# Design review: a minibinder for a DUF306 protein

The target was a DUF306 domain-containing protein from Bacteroidota.

Target sequence: MKQRNNYLLLVLTIILFASCTNKETRTIAGNWEVLTVNDLSSFEYPADFFINLETMKIVGFSGCNRFFGSIKTLDNSLVFDKMGGTRKACPDMTSENLFLMAMQEVKSFSFNNENLQLLNENNEVLITLKSIAEEEEEE

Starting binder sequence: MEYEEYSYNYDGKTYYFSAKDEDELLELLNGSDNEFTDEQVEELAEHLKENKKYRERRRRRRRRR

Backbone model:
């Protein structure tokens, strides 16, 4: 009776633990660029934003204006409130208005591969996002 | 110098401000003629500071050196 069968069981256990730890590494924190808002997928000036989970704040660009707000999140729930921003007029306000309206309807999020999806109360996708790498060193 | 209009929604009410930038708006909020509580002023101030950082970070991203 050899001890090698015990090593097989230990190796399988270690592999299973490693697989479980990878499932919870994705976060909504960081920089995001908007790919779609409802049916709209082509933007002259795509919205983008930064989520800070240390302060529970969102700040960004909504297509014409800068915007900011507060975040409430638990598990996969996500709500934005206390929204504000600049109020300048641009030639095309449609995309910004659709984006900001959609943001007010967000109730949760999910990940689809590397993309973040923001969902309404019926689990329908309102906004899809891609991650932006943002660690530009500067003076 | 150009001024920007800002809006801020809090408890279903929308407030409007006019300032040159986030720094001037922060100074106006510290003035005595606003209707905000100290907690509301602190929260809005944090929004403005984060917005300023984001704007600077976004500008660097667009330049790419």
């Amino acid at each position: 009776m050899k001890q090698r069968n015990n090593y097989l069981l230990l190796v399988l256990t270690i592999i299973l633990f490693a697989s479980c730890t990878n499932k919870e590494t994705r976060t909504i924190a960081g920089n995001w660029e908007v790919l779609t808002v409802n049916d709209l997928s082509s933007f002259e000036y795509p919205a983008d934003f930064f989520i800070n989970l240390e302060t529970m704040k969102i700040v960004g660009f909504s297509g014409c204006n800068r915007f900011f707000g507060s975040i409430k999140t638990l598990d996969n729930s996500l709500v934005f409130d206390k929204m504000g921003g600049t109020r300048k007029a641009c030639p095309d306000m449609t995309s910004e208005n659709l984006f900001l309206m959609a943001m007010q309807e967000v109730k949760s999020f999910s990940f689809n591969n590397e993309n973040l999806q923001l969902l309404n109360e019926n689990n329908e996708v309102l906004i899809t996002l891609k991650s932006i790498a943002e660690e530009e060193e500067e003076e | 110098m150009e001024y920007e209009e800002y809006s801020y929604n809090y408890d279903g009410k929308t407030y409007y401000f006019s300032a040159k930038d986030e720094d001037e708006l922060l100074e106006l909020l510290n003035g005595s003629d606003n209707e905000f509580t100290d907690e509301q002023v602190e929260e809005l101030a944090e929004h403005l500071k984060e917005n300023k950082k984001y704007r600077e970070r976004r500008r660097r991203r667009r330049r790419r050196r």

All structures and binding outcomes here were computed, and none has been checked by experiment.

## 1. Y10F

The binder swap Y10F left computed binding essentially unchanged. Position 10, on the first strand, rested against target K82 with either ring, suggesting that the tyrosine hydroxyl added little. The starting design remained the reference, the best design so far and the basis for the next mutant.

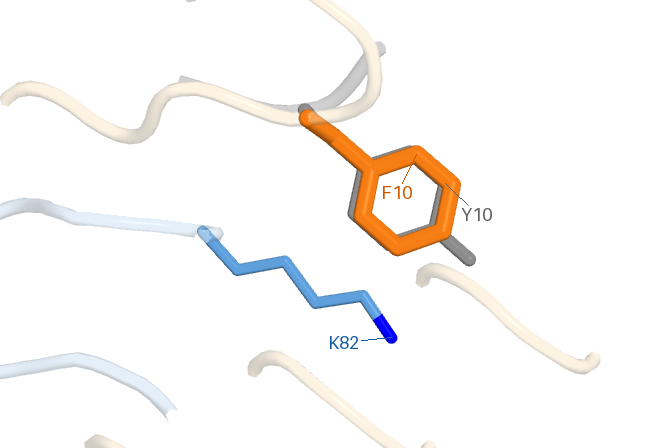
Y10F beside target K82, with the old side chain in gray, the new one in orange and the target residue in blue. In every panel, a dashed line is a polar contact in that particular model; the text goes by what most predictions agree on, which may be fewer bonds.

## 2. Y16Q

Y16Q was predicted to be tolerated. The tyrosine on the binder's second strand had lain against target R87, which glutamine only grazed, while binder E43 gained a salt bridge to target K82. The ring appeared dispensable, but removing it offered no advantage and the swap was not kept.

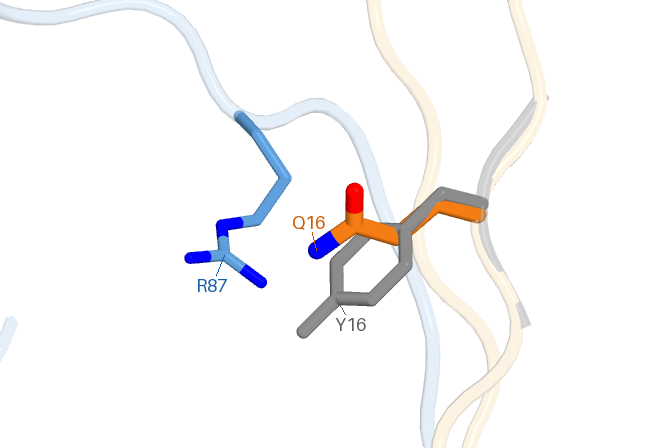
Y16Q, shown with target R87.

## 3. E27R

With E27R, computed binding went up. Neither residue at this position in the binder's first helix made a lasting contact with the target, so the contacts did not explain the gain. This mutant became the reference.

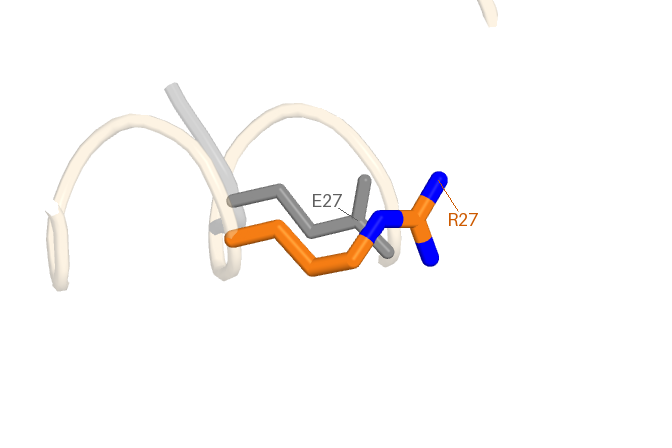
E27R, with no target residue near enough to be drawn.

## 4. R55H

R55H produced a large predicted gain. The arginine, on the binder's second helix, had pressed against target R66, putting like charges close together. Histidine still touched R66, but also nestled against target G60 and F61 and hydrogen-bonded to the G60 backbone. A shorter, mostly neutral side chain probably relieved the repulsion while fitting this patch better.

Elsewhere, binder E43 traded its hydrogen bond to target S70 for a salt bridge to target K82. Binder L48 and E50 settled against target F68 and N52, respectively, and binder Y54 lost its hydrogen bond to the backbone of target D48. R55H joined E27R in the reference.

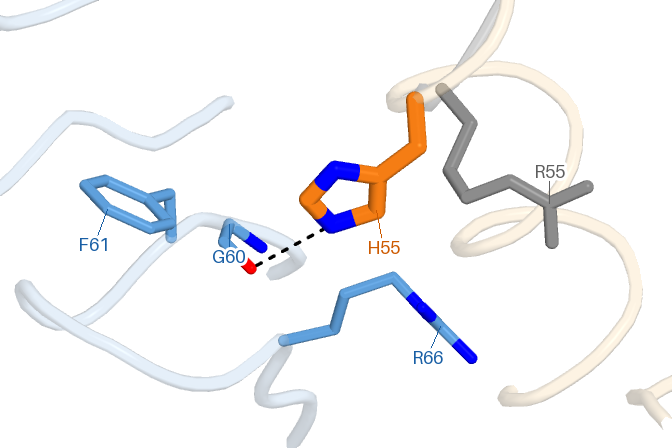
R55H among target G60, F61 and R66.

## 5. L48Y

L48Y was predicted to be damaging. The leucine on the second helix had leaned on target F68, whereas tyrosine found no stable partner, perhaps because it was too bulky for the space. Binder E22 also lost its salt bridge to target R66, and binder E50 let go of target N52. New hydrogen bonds from binder E43 to target S70 and from binder N51 to the target F67 backbone evidently did not compensate. Leucine was retained.

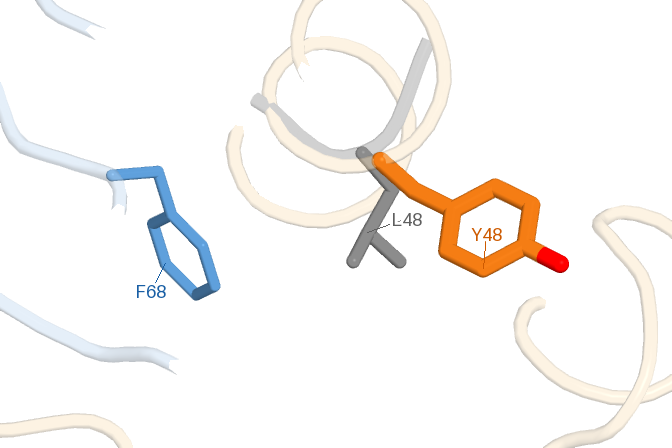
L48Y next to target F68.

## 6. R58K

Computed binding went down with R58K. Arginine at this second-helix position had formed a salt bridge with target D48 while lying along D48 and F61. Lysine preserved the bridge but not the packing, which suggested that arginine's broad, flat guanidinium group mattered as well as its charge. The hydrogen bond from binder Y6 to target R66 also disappeared, as did the contact between binder N51 and target F68. The reference stood.

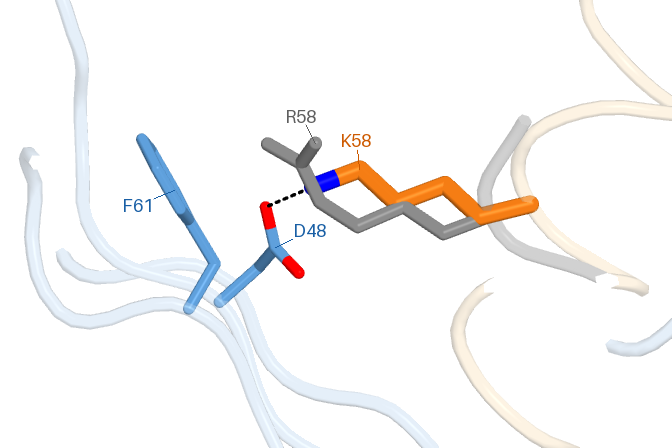
R58K with target D48 and F61.

## 7. Y16P

Y16P led to a predicted loss and was set aside. Position 16 no longer reached target R87, and binder E5 lost its salt bridge to the same residue. Since glutamine had been tolerated here, the missing ring was unlikely to be the whole cause. Proline restricts the backbone and lacks an amide hydrogen, so it may have distorted the binder's second strand.

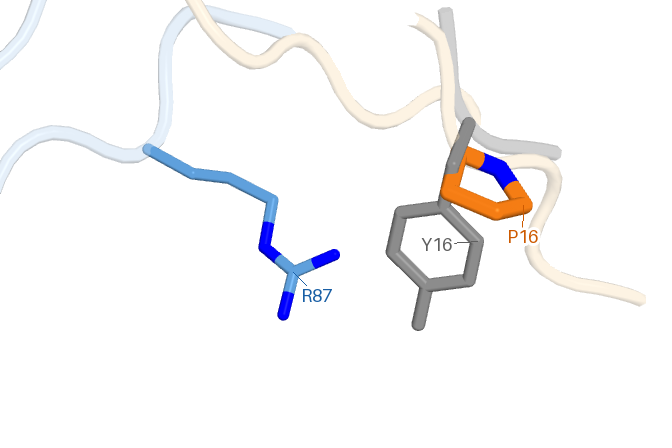
Y16P alongside target R87.

## 8. Y10F and E22F

Together, Y10F and E22F lowered computed binding. Binder F10 kept the contact with target K82, but F22, on the first helix, gave up the glutamate's salt bridge to target R66 and made no steady contact in its place. Y10F alone had been tolerated in the starting design, so the lost charge pairing was the likelier cause, although E22F was never tested separately. Neither swap was carried forward.

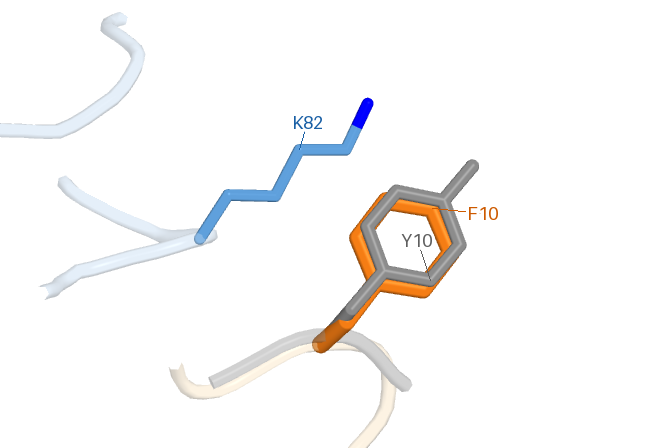
The Y10F swap of this mutant, with target K82.

## 9. E46Q

E46Q made no appreciable difference to predicted binding. On the second helix, glutamine sat more fully against target K57, which glutamate had only brushed. Binder E43 gained a hydrogen bond to target S70, while binder E50 lost its packing against target N52. These small shifts may have offset one another, and the reference kept E46.

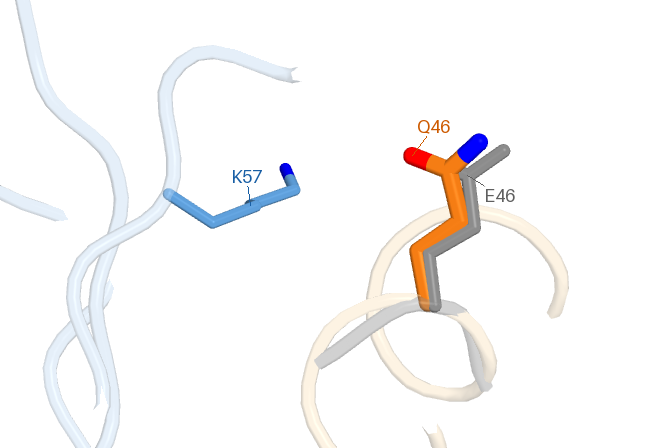
E46Q beside target K57.

## 10. Y54V

Y54V caused a large predicted loss. From the second helix, the tyrosine had covered target F49, F50, V59 and G60 and hydrogen-bonded to target D48. Valine held none of these contacts, probably because it was too short to span this largely hydrophobic patch and had no hydroxyl to offer.

The disturbance extended further: binder Y6 and E50 lost their hydrogen bonds to target R66 and N52, respectively, and binder H47 lost its packing against target S70. Tyrosine stayed in the reference.

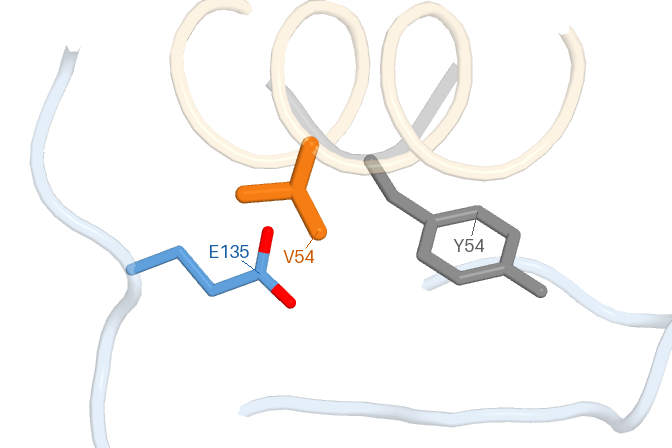
Y54V with target E135, the old binder superimposed on the new pose.

## 11. E4Y

The E4Y mutant was predicted to bind less well than the reference and was dropped. Glutamate on the first strand had formed a salt bridge with target R66, while tyrosine made no persistent contact. Binder Y6 lost its hydrogen bond to R66 too. Together with the results at binder positions 22 and 55, this suggested that the target arginine favored acidic neighbors over basic ones.

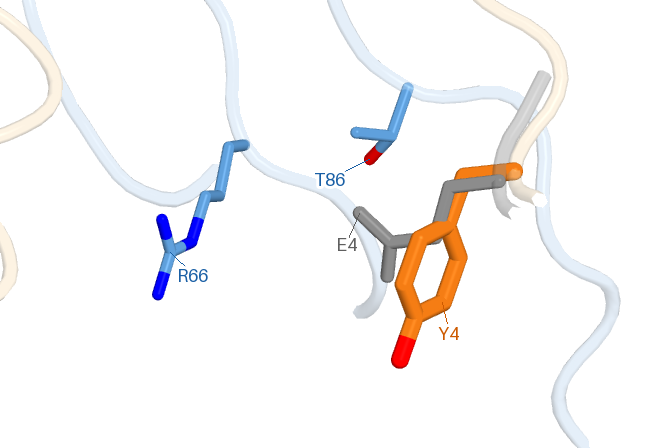
E4Y, shown with target R66 and T86.

## 12. L44F

Computed binding held level with L44F. Both side chains reached from the second helix to target F68, and the other contacts were unchanged. The site seemed to accept either an aliphatic or an aromatic hydrophobic residue, with no reward for extra bulk. The swap was not adopted.

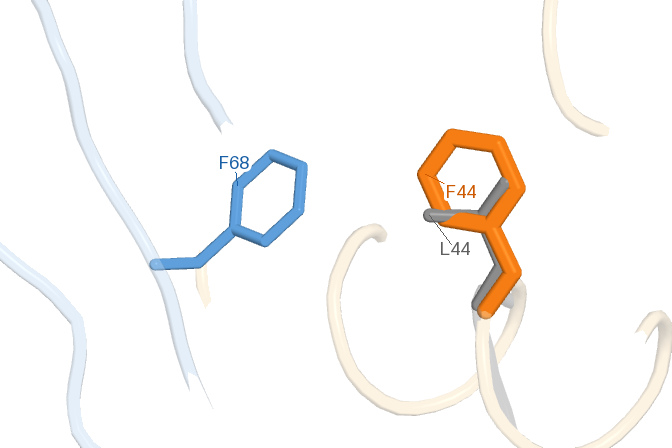
L44F next to target F68.

## 13. H47N

H47N was predicted to be tolerated, leaving the reference as it was. Histidine on the second helix had touched target K57, F68, G69 and S70, with a hydrogen bond to S70. Asparagine retained only K57 and F68 and hydrogen-bonded to K57 instead. Binder E43 exchanged its salt bridge to target K82 for a hydrogen bond to target S70, and binder R60 met target E137. A smaller polar residue apparently sufficed once its neighbors rearranged.

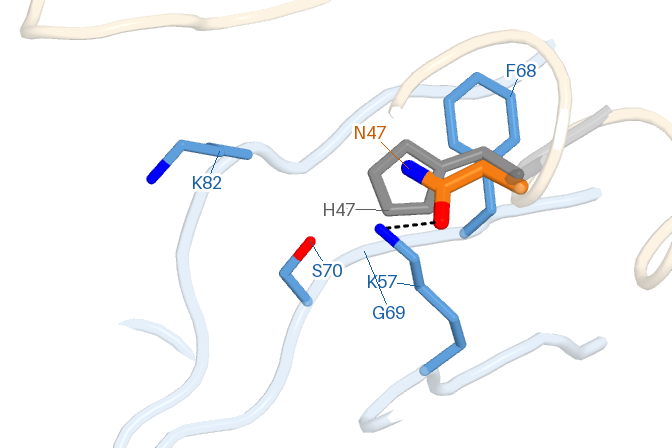
H47N among target K57, F68, G69, S70 and K82.

## 14. H47D and R58N

Combining H47D with R58N gave a predicted loss. Binder D47 stayed against target K57 and F68 and formed a salt bridge with K57, but no longer reached target G69 or S70. Binder N58 merely skimmed target D48, without arginine's salt bridge or its contact with target F61. Binder E50 also lost its packing against target N52, T55 and K57. Position 58 looked the more costly change, though this mutant could not separate the swaps. Both were discarded.

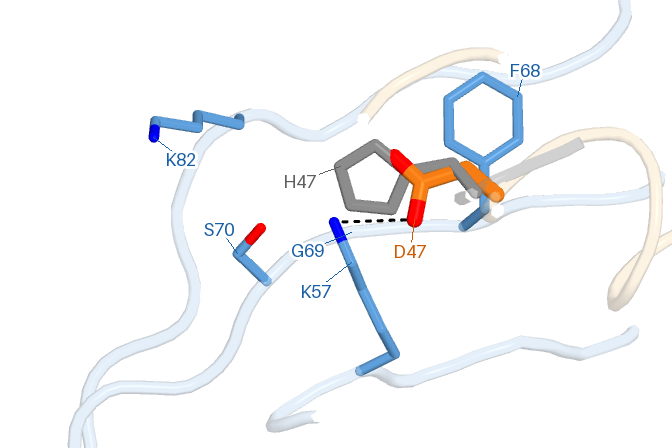
The H47D swap with target K57, F68, G69, S70 and K82.

## 15. R58N

On its own, R58N also sent computed binding down and was not kept. Asparagine lost hold of target D48 and F61 and made only a glancing contact with target E134. Farther away, the salt bridge from binder E4 and the hydrogen bond from binder Y6 to target R66 were lost. R58N could therefore account for the previous mutant's loss, leaving the effect of H47D alone unknown.

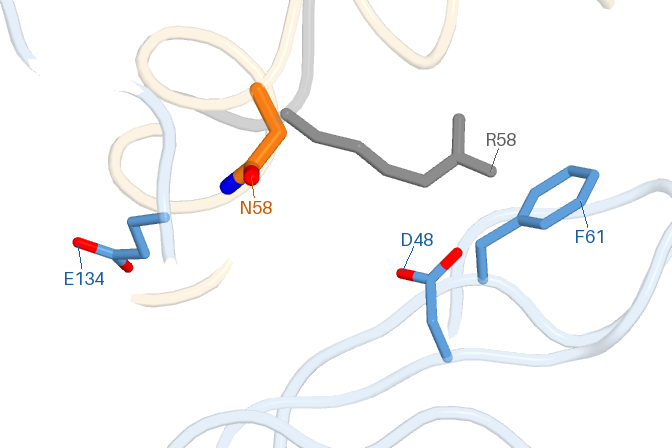
R58N with target D48, F61 and E134.

## 16. R58W

R58W was predicted to be damaging. Tryptophan lay against target D48 but could not form a salt bridge, and it did not preserve the contact with target F61. Neither bulk here nor charge in the lysine mutant had replaced arginine, which probably suited the site by supplying charge and packing together. The reference kept R58.

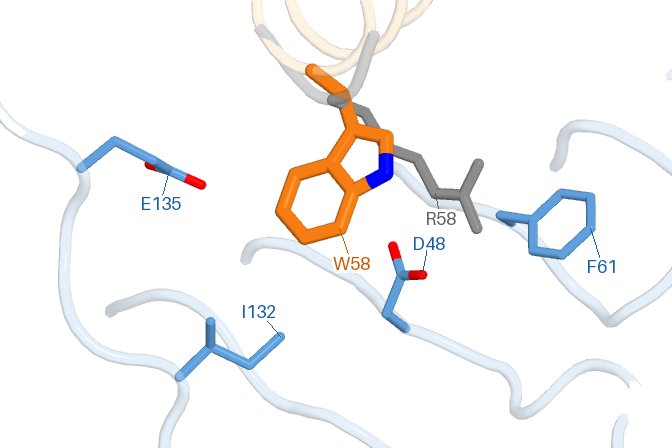
R58W among target D48, F61, I132 and E135.

## 17. H47T and N51L

The pair H47T and N51L was predicted to be advantageous. Binder T47 behaved much as asparagine had, touching target K57 and F68 and hydrogen-bonding to K57 while giving up target G69 and S70. One helical turn along, binder L51 kept the contacts N51 had made with target V59 and F68 and extended to target R66. Binder H55 lost its packing against target G60 but kept the backbone hydrogen bond.

Leucine plausibly suited the hydrophobic V59 and F68 surface better than a polar amide did. Neither swap was tested alone, however, so the gain belonged to the pair, and both entered the reference.

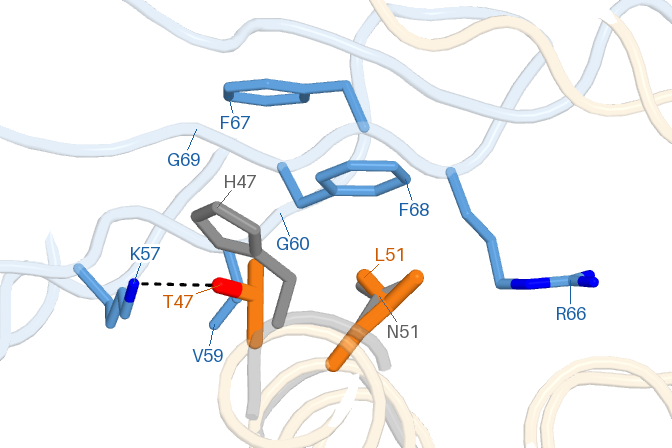
H47T and N51L with target K57, V59, G60, R66, F67, F68 and G69.

## 18. M1P

M1P was neutral for predicted binding. Neither methionine nor proline at the binder's N-terminus engaged the target in any sustained way, and the swap was not retained.

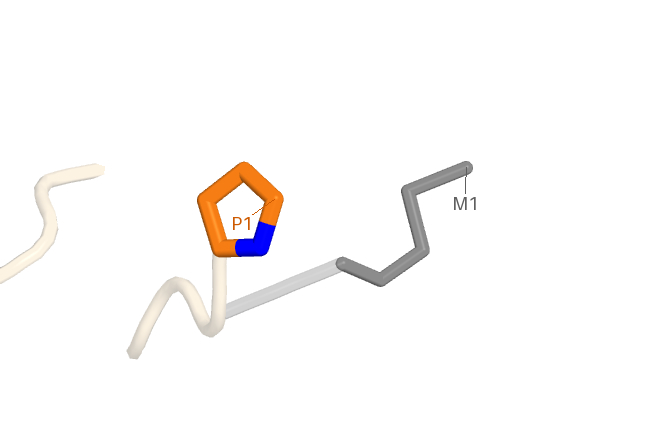
M1P, with the old binder superimposed on the new pose and no target residue near enough to be drawn.

## The final design and what the predictions favored

The best design was mutant 17, which carried E27R, H47T, N51L and R55H. Its computed binding was far better than that of the starting design, and its interface was modelled with confidence.

Final binder sequence: MEYEEYSYNYDGKTYYFSAKDEDELLRLLNGSDNEFTDEQVEELAETLKELKKYHERRRRRRRRR

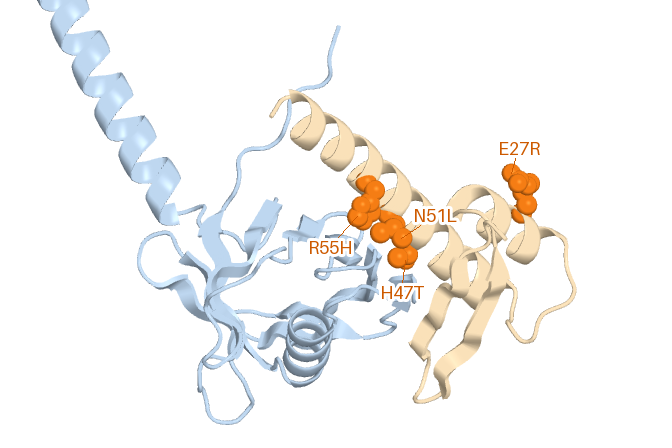
The whole final complex, with the target in pale blue, the binder in pale orange and side chains that differ from the start as orange spheres.

The predictions favored a binder that paired a strand with the target's backbone and laid a helix across its sheet. Binder E5, S7 and N9 made backbone hydrogen bonds to target R87, G85 and M83, respectively, although no swap probed those binder positions. On the helix, the preferred residues were tyrosine at 54, spanning target F49, F50, V59 and G60, and arginine at 58, engaging target D48 and F61. Leucines at binder positions 44, 48 and 51 covered target F68, with phenylalanine also acceptable at 44.

Around target R66, the models favored acidic residues at binder positions 4 and 22 and histidine over arginine at 55. A small polar residue at binder position 47 could serve target K57, with threonine favored in combination with L51. Arginine at binder position 27 helped for reasons the contacts did not reveal, while positions 1, 10 and 46 tolerated the single swaps tried.

The changes to avoid in the binder, on these predictions, were a positive charge beside target R66, a short side chain such as valine at 54, any of the tested replacements for R58, tyrosine at 48, proline at strand position 16, and aromatic rings in place of the glutamates that paired with target R66.